Scientist: The target is a DUF4377 domain-containing protein from Haliscomenobacter: MRNSTILLMALFLLLGCQKEVKTLEEGVFIRIENTSKYTYQDIKVSITEEKFYEPLAPGTSSAYQRFSKAFRYAYIELKINNKRYGLQPIDYVGEEELKDGKYTYQLNVEDTSSLSRQLNLTFKKD

The starting antibody Fv is: VH: QVQLVQSGAEVKKPGASVKVSCKAFGYTFTDFGVHWVRQAPGQGLEWVGWIDTDSGKTNYAQKFQGRVTMTRDTSISTAYMELSRLRSDDTAVYYCARFGSDNPTRQYGSYWGQGTMVTVSS VL: DIQMTQSPSSVSASVGDRVTIACRASQSLRSPLDWYQQRPGKAPQLLIYAGFLLASGVPSRFSGSGSGTDFTLTINSLQPEDFATYYCQQLHNGVLTFGGGTKLEIK

All structures and effects on binding here are computed predictions, not measurements.

How does heavy D31L in CDR-H1 fare, numbering sequentially along each chain?

Colleague: It ranks about level with the start, which we keep. The aspartate only grazes target I90 and V93, and leucine finds no lasting contact. Elsewhere, heavy Y108 gains a hydrogen bond to target Q88 and light Y49 settles against target Q118, with no net benefit.

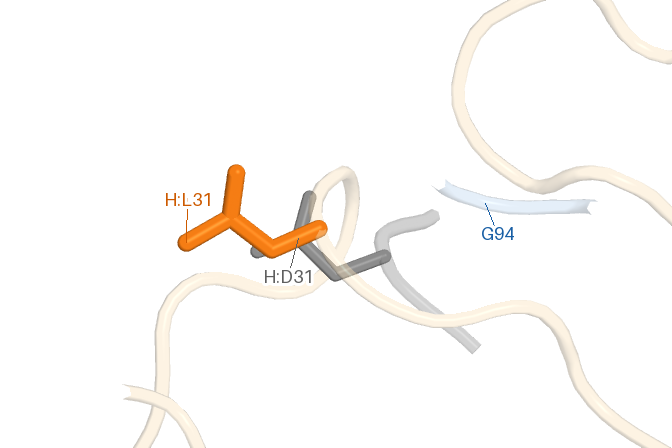
Heavy D31L near target G94, with the old side chain in gray, the new one in orange and the target in blue. Each close-up shows one of several predicted models, with close polar atoms joined by dashes; the text follows the consensus of the predictions, so the two can differ.

Scientist: What about the neighboring position, with heavy F32P?

Colleague: The ranking hardly moves, so the start stays. Phenylalanine rests against target I90, whereas the much smaller proline has no stable partner. That suggests this aromatic contact is dispensable.

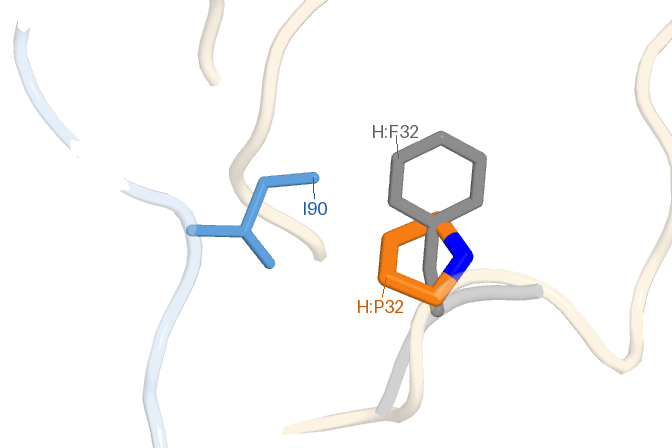
Heavy F32P with target I90, the old binder superimposed on the new pose.

Scientist: And light P32V, in CDR-L1?

Colleague: It is neither superior nor inferior by the score, and is not kept. Proline lies against target Y75, while valine lies against target Q88. One small nonpolar side chain replaces another, and the exchange of contacts appears roughly even.

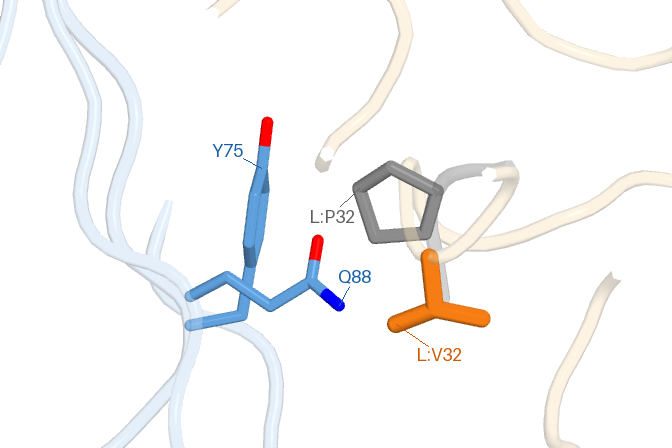
Light P32V with target Y75 and Q88.

Scientist: What does heavy F32P/D52N do, pairing the CDR-H1 proline with a change in CDR-H2?

Colleague: That variant ranks better and becomes the best design so far. Heavy P32 only brushes target I90, where phenylalanine makes fuller contact. Heavy D52 skims target V93, and the neutral asparagine skims both V93 and G94. Heavy D31 also comes near target E95, a normally unfavorable meeting of negative charges.

Since heavy F32P alone makes no difference, I infer that D52N matters, by itself or with the proline. Removing a charge near this acidic target loop may help, but such faint contacts do not establish the reason.

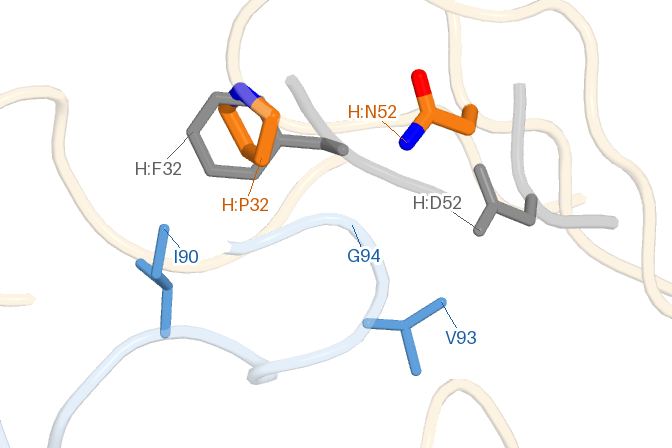
Heavy F32P/D52N with target I90, V93 and G94.

Scientist: Building on that, how does light L53F in CDR-L2 compare?

Colleague: It ranks worse, so leucine stays. Leucine fits against target G86 and R117, while the phenylalanine variant has no reliably predicted placement. A rigid ring may be too bulky here, though there are no trustworthy new contacts to check that against.

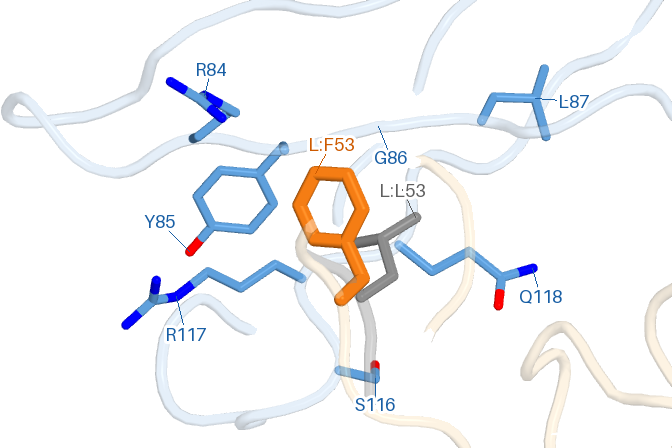
Light L53F with target R84 through L87 and S116 through Q118.

Scientist: What happens with heavy T105S/light P32T, in CDR-H3 and CDR-L1?

Colleague: It roughly ties with the best design so far, and neither change is carried forward. Heavy T105 sits against target L121; serine, a methyl group shorter, just reaches target N120. Light T32 keeps the proline's contact with target Y75 and adds Q88. Heavy Y108 gains a hydrogen bond to target Q88, but light R30 loses its backbone bond to target S46. The gains and losses may cancel.

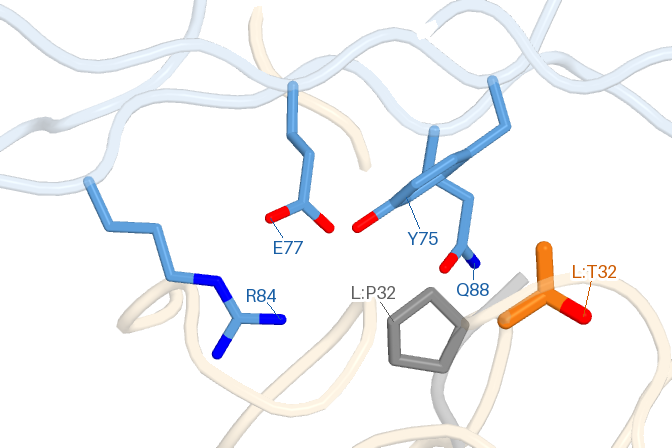
Light P32T with target Y75, E77, R84 and Q88.

Scientist: How about light L91A, in CDR-L3?

Colleague: This one is superior by the score and joins heavy F32P/D52N in the best design so far. Leucine presses against target D91, which alanine scarcely reaches. A carboxylate prefers water or polar partners, so withdrawing a greasy neighbor plausibly helps. The close approach of heavy D31 to target E95 also disappears, which could contribute.

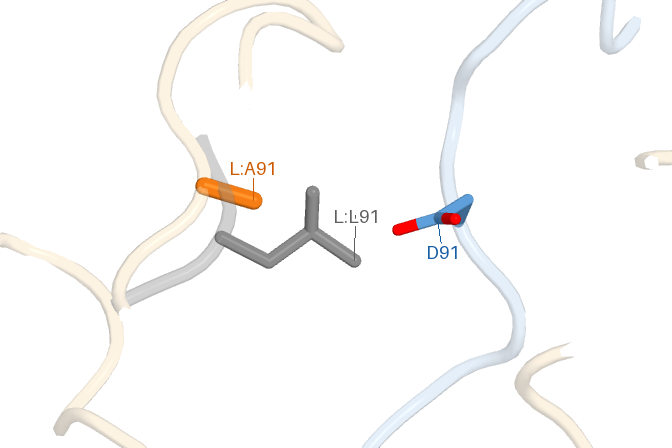
Light L91A with target D91.

Scientist: What is the result for heavy D54N, in CDR-H2?

Colleague: It is inferior by the score, and aspartate remains. Neither side chain holds a consistent contact with the target, so the contacts do not explain this. It does show that replacing aspartate with asparagine is no general recipe for this loop.

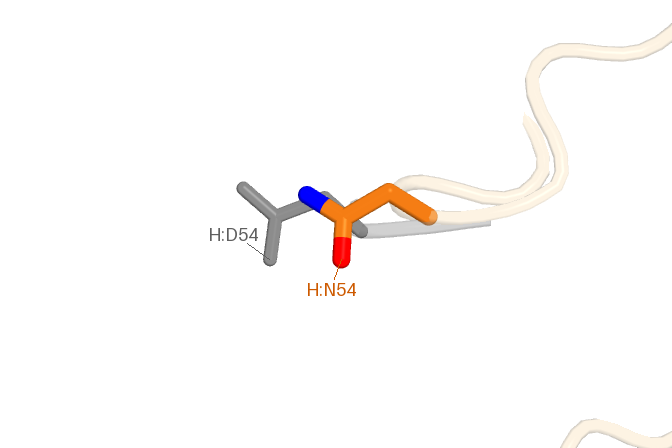
Heavy D54N, with no target residue close enough to be drawn.

Scientist: And heavy Y108F, in CDR-H3?

Colleague: The variant ranks worse and is dropped. Tyrosine lies against target Q88 and P89, with a backbone hydrogen bond to target Q118. Phenylalanine gives these up and meets target I90, as does heavy F99. Heavy R106 also loses its hydrogen bond to the backbone of target L121, and light Y49 stops leaning on target Q88. Only a hydroxyl is removed, so I suspect it helps seat the ring in these polar surroundings, and with it the neighboring residues.

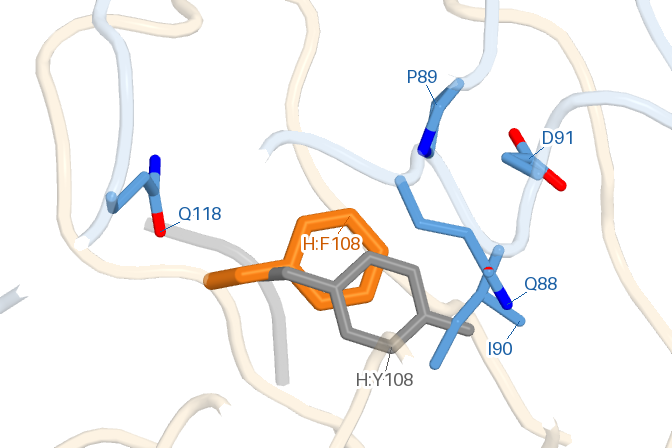
Heavy Y108F with target Q88, P89, I90, D91 and Q118.

Scientist: Where does heavy H35Y/Q107W, in CDR-H1 and CDR-H3, come out?

Colleague: It ranks worse than the best design so far, so both changes are discarded. Heavy H35 hydrogen-bonds to target D91 and touches V93; tyrosine trades those for contact with target Y92. Heavy Q107 grazes target S116 and Q118, while tryptophan finds no steady partner. Heavy R106 loses its hydrogen bonds to target Q118 and L121, and heavy Y108 comes off target Q88. The added bulk may displace CDR-H3, but the blame cannot be assigned to either change alone.

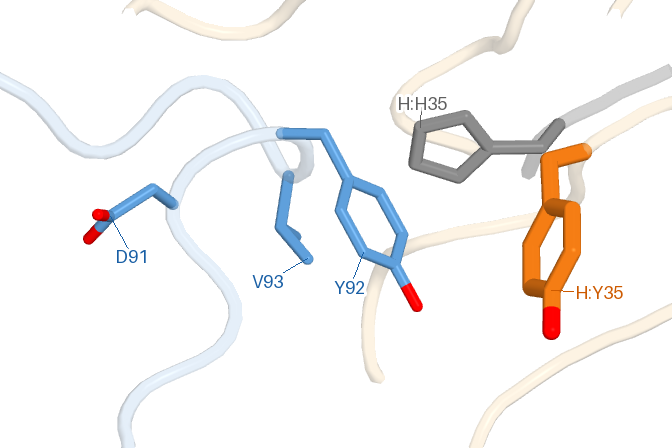
Heavy H35Y with target D91, Y92 and V93.

Scientist: What about heavy W50M/light R30N, in CDR-H2 and CDR-L1?

Colleague: By the score it is much the same, and we keep neither. Tryptophan covers target V93 and G94, and methionine retains V93. Light R30 rests on target T48, whereas asparagine has a backbone hydrogen bond to target S46. Heavy P32 also closes onto target I90. Both positions seem to allow some latitude, at least when changed together.

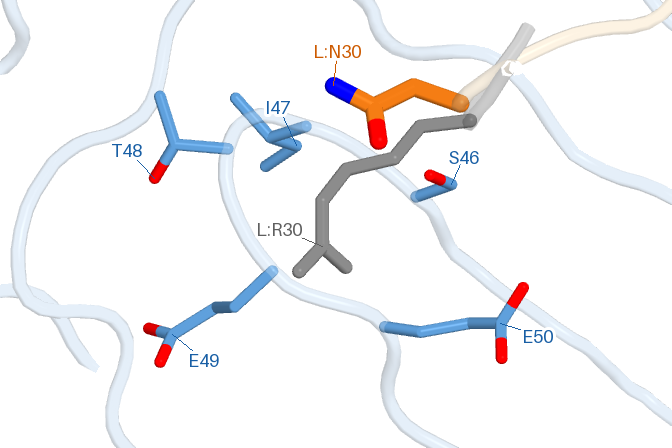
Light R30N with target S46 through E50.

Scientist: How does heavy Y108H/light F52E do, in CDR-H3 and CDR-L2?

Colleague: The pair is inferior by the score and is set aside. Histidine keeps the backbone bond to target Q118 and leans on that residue, but leaves target Q88 and P89. Light F52 lies along target R84 and Y85; glutamate stays against R84 and forms a salt bridge with it, but loses Y85.

The binder also shifts. Heavy F99 meets target I90, and light P32 and Y49 gain hydrogen bonds to target Q88 and S116, respectively. The bonds from heavy R106 to target L121 and light Y49 to target Q118 vanish. Both replacements of heavy Y108 thus lose target Q88 and P89, which hints at a shared cause, though light F52E could also be responsible here.

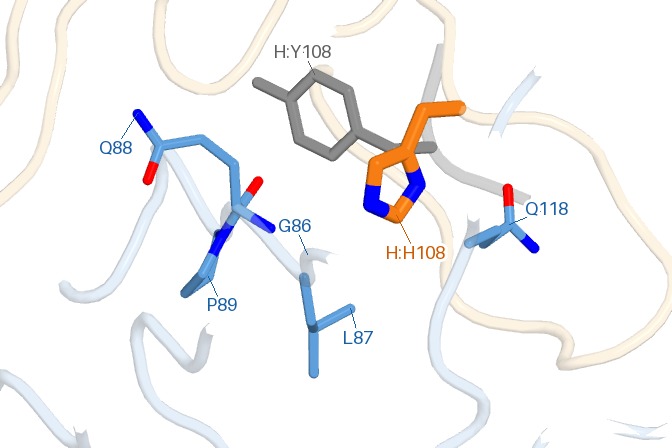
Heavy Y108H with target G86 through P89 and Q118.

Scientist: And heavy F99L/light S31A, in CDR-H3 and CDR-L1?

Colleague: They rank about even with the best design so far, which stands. Heavy F99 has only a glancing contact with target D91, and leucine has none that persists. Light A31 sits more snugly on target Y75 than serine does. Light P32 gains a backbone hydrogen bond to target Q88, while heavy R106 loses its bond to target L121, apparently a balanced trade.

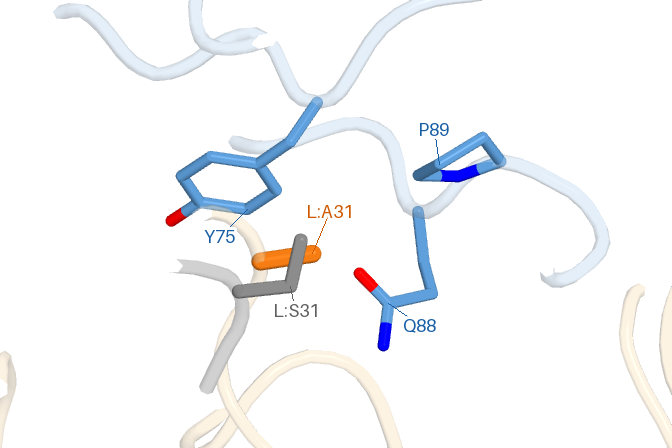
Light S31A with target Y75, Q88 and P89.

Scientist: What does heavy S101Y do, in CDR-H3?

Colleague: It ranks far better and is carried forward. Serine hardly reaches target I90. Tyrosine nestles among target Y73, L87, Q88, I90 and Q118, and hydrogen-bonds to the backbone of Q88. It probably fills a space that serine leaves open, its ring covering nonpolar surface while its hydroxyl suits a polar partner. Elsewhere, heavy D31 gains a salt bridge with target R72, heavy H35 meets target Y92, and heavy W50 hydrogen-bonds to that tyrosine's backbone.

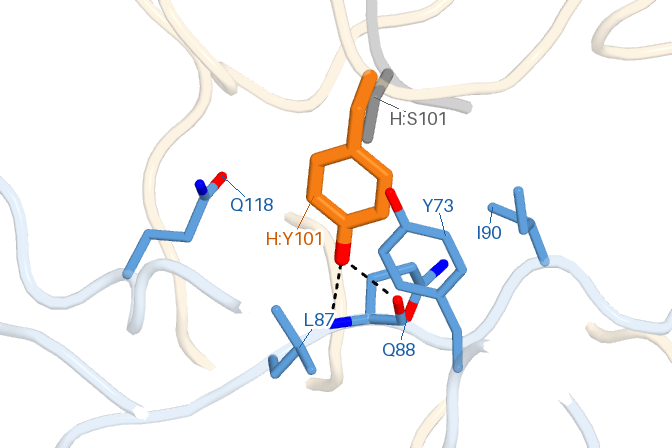
Heavy S101Y with target Y73, L87, Q88, I90 and Q118.

Scientist: Which design is best overall?

Colleague: The one with heavy F32P/D52N/S101Y and light L91A. It ranks far better than the start, and its interface is predicted with confidence. Its sequence is: VH: QVQLVQSGAEVKKPGASVKVSCKAFGYTFTDPGVHWVRQAPGQGLEWVGWINTDSGKTNYAQKFQGRVTMTRDTSISTAYMELSRLRSDDTAVYYCARFGYDNPTRQYGSYWGQGTMVTVSS VL: DIQMTQSPSSVSASVGDRVTIACRASQSLRSPLDWYQQRPGKAPQLLIYAGFLLASGVPSRFSGSGSGTDFTLTINSLQPEDFATYYCQQAHNGVLTFGGGTKLEIK

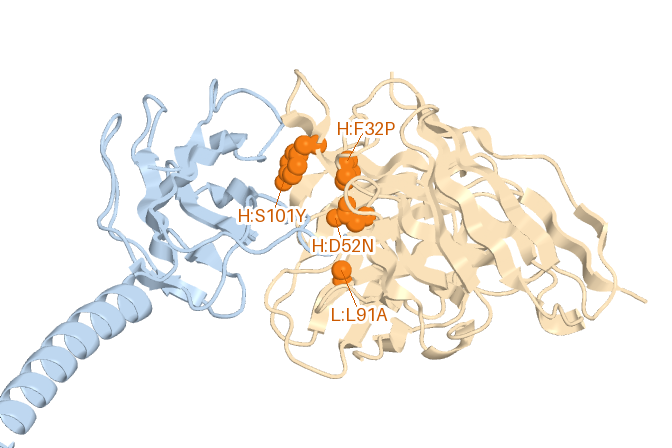
The whole final complex, with the target in pale blue, the binder in pale orange and side chains that differ from the start as orange spheres.

Scientist: So what does this target want from a binder?

Colleague: The predictions favor an interface centered on target Q88 and Q118. Tyrosine at heavy 101 brings the largest gain, and tyrosine is preferred at heavy 108, each offering a ring and a hydroxyl. Heavy R106 and Q107 and light D34, Y49 and A50 add hydrogen bonds around that center. On one flank, nonpolar light F52 and L53 cover target R84 through G86. On the other, heavy H35, W50 and a neutral N52 meet target Y92 through G94, with a small side chain favored at light 91.

The predictions argue against phenylalanine at light 53 or heavy 108, asparagine at heavy 54, and the pairs heavy H35Y/Q107W and heavy Y108H/light F52E. They favor filling open space beside target Q88 while preserving the CDR-H3 contacts already around it.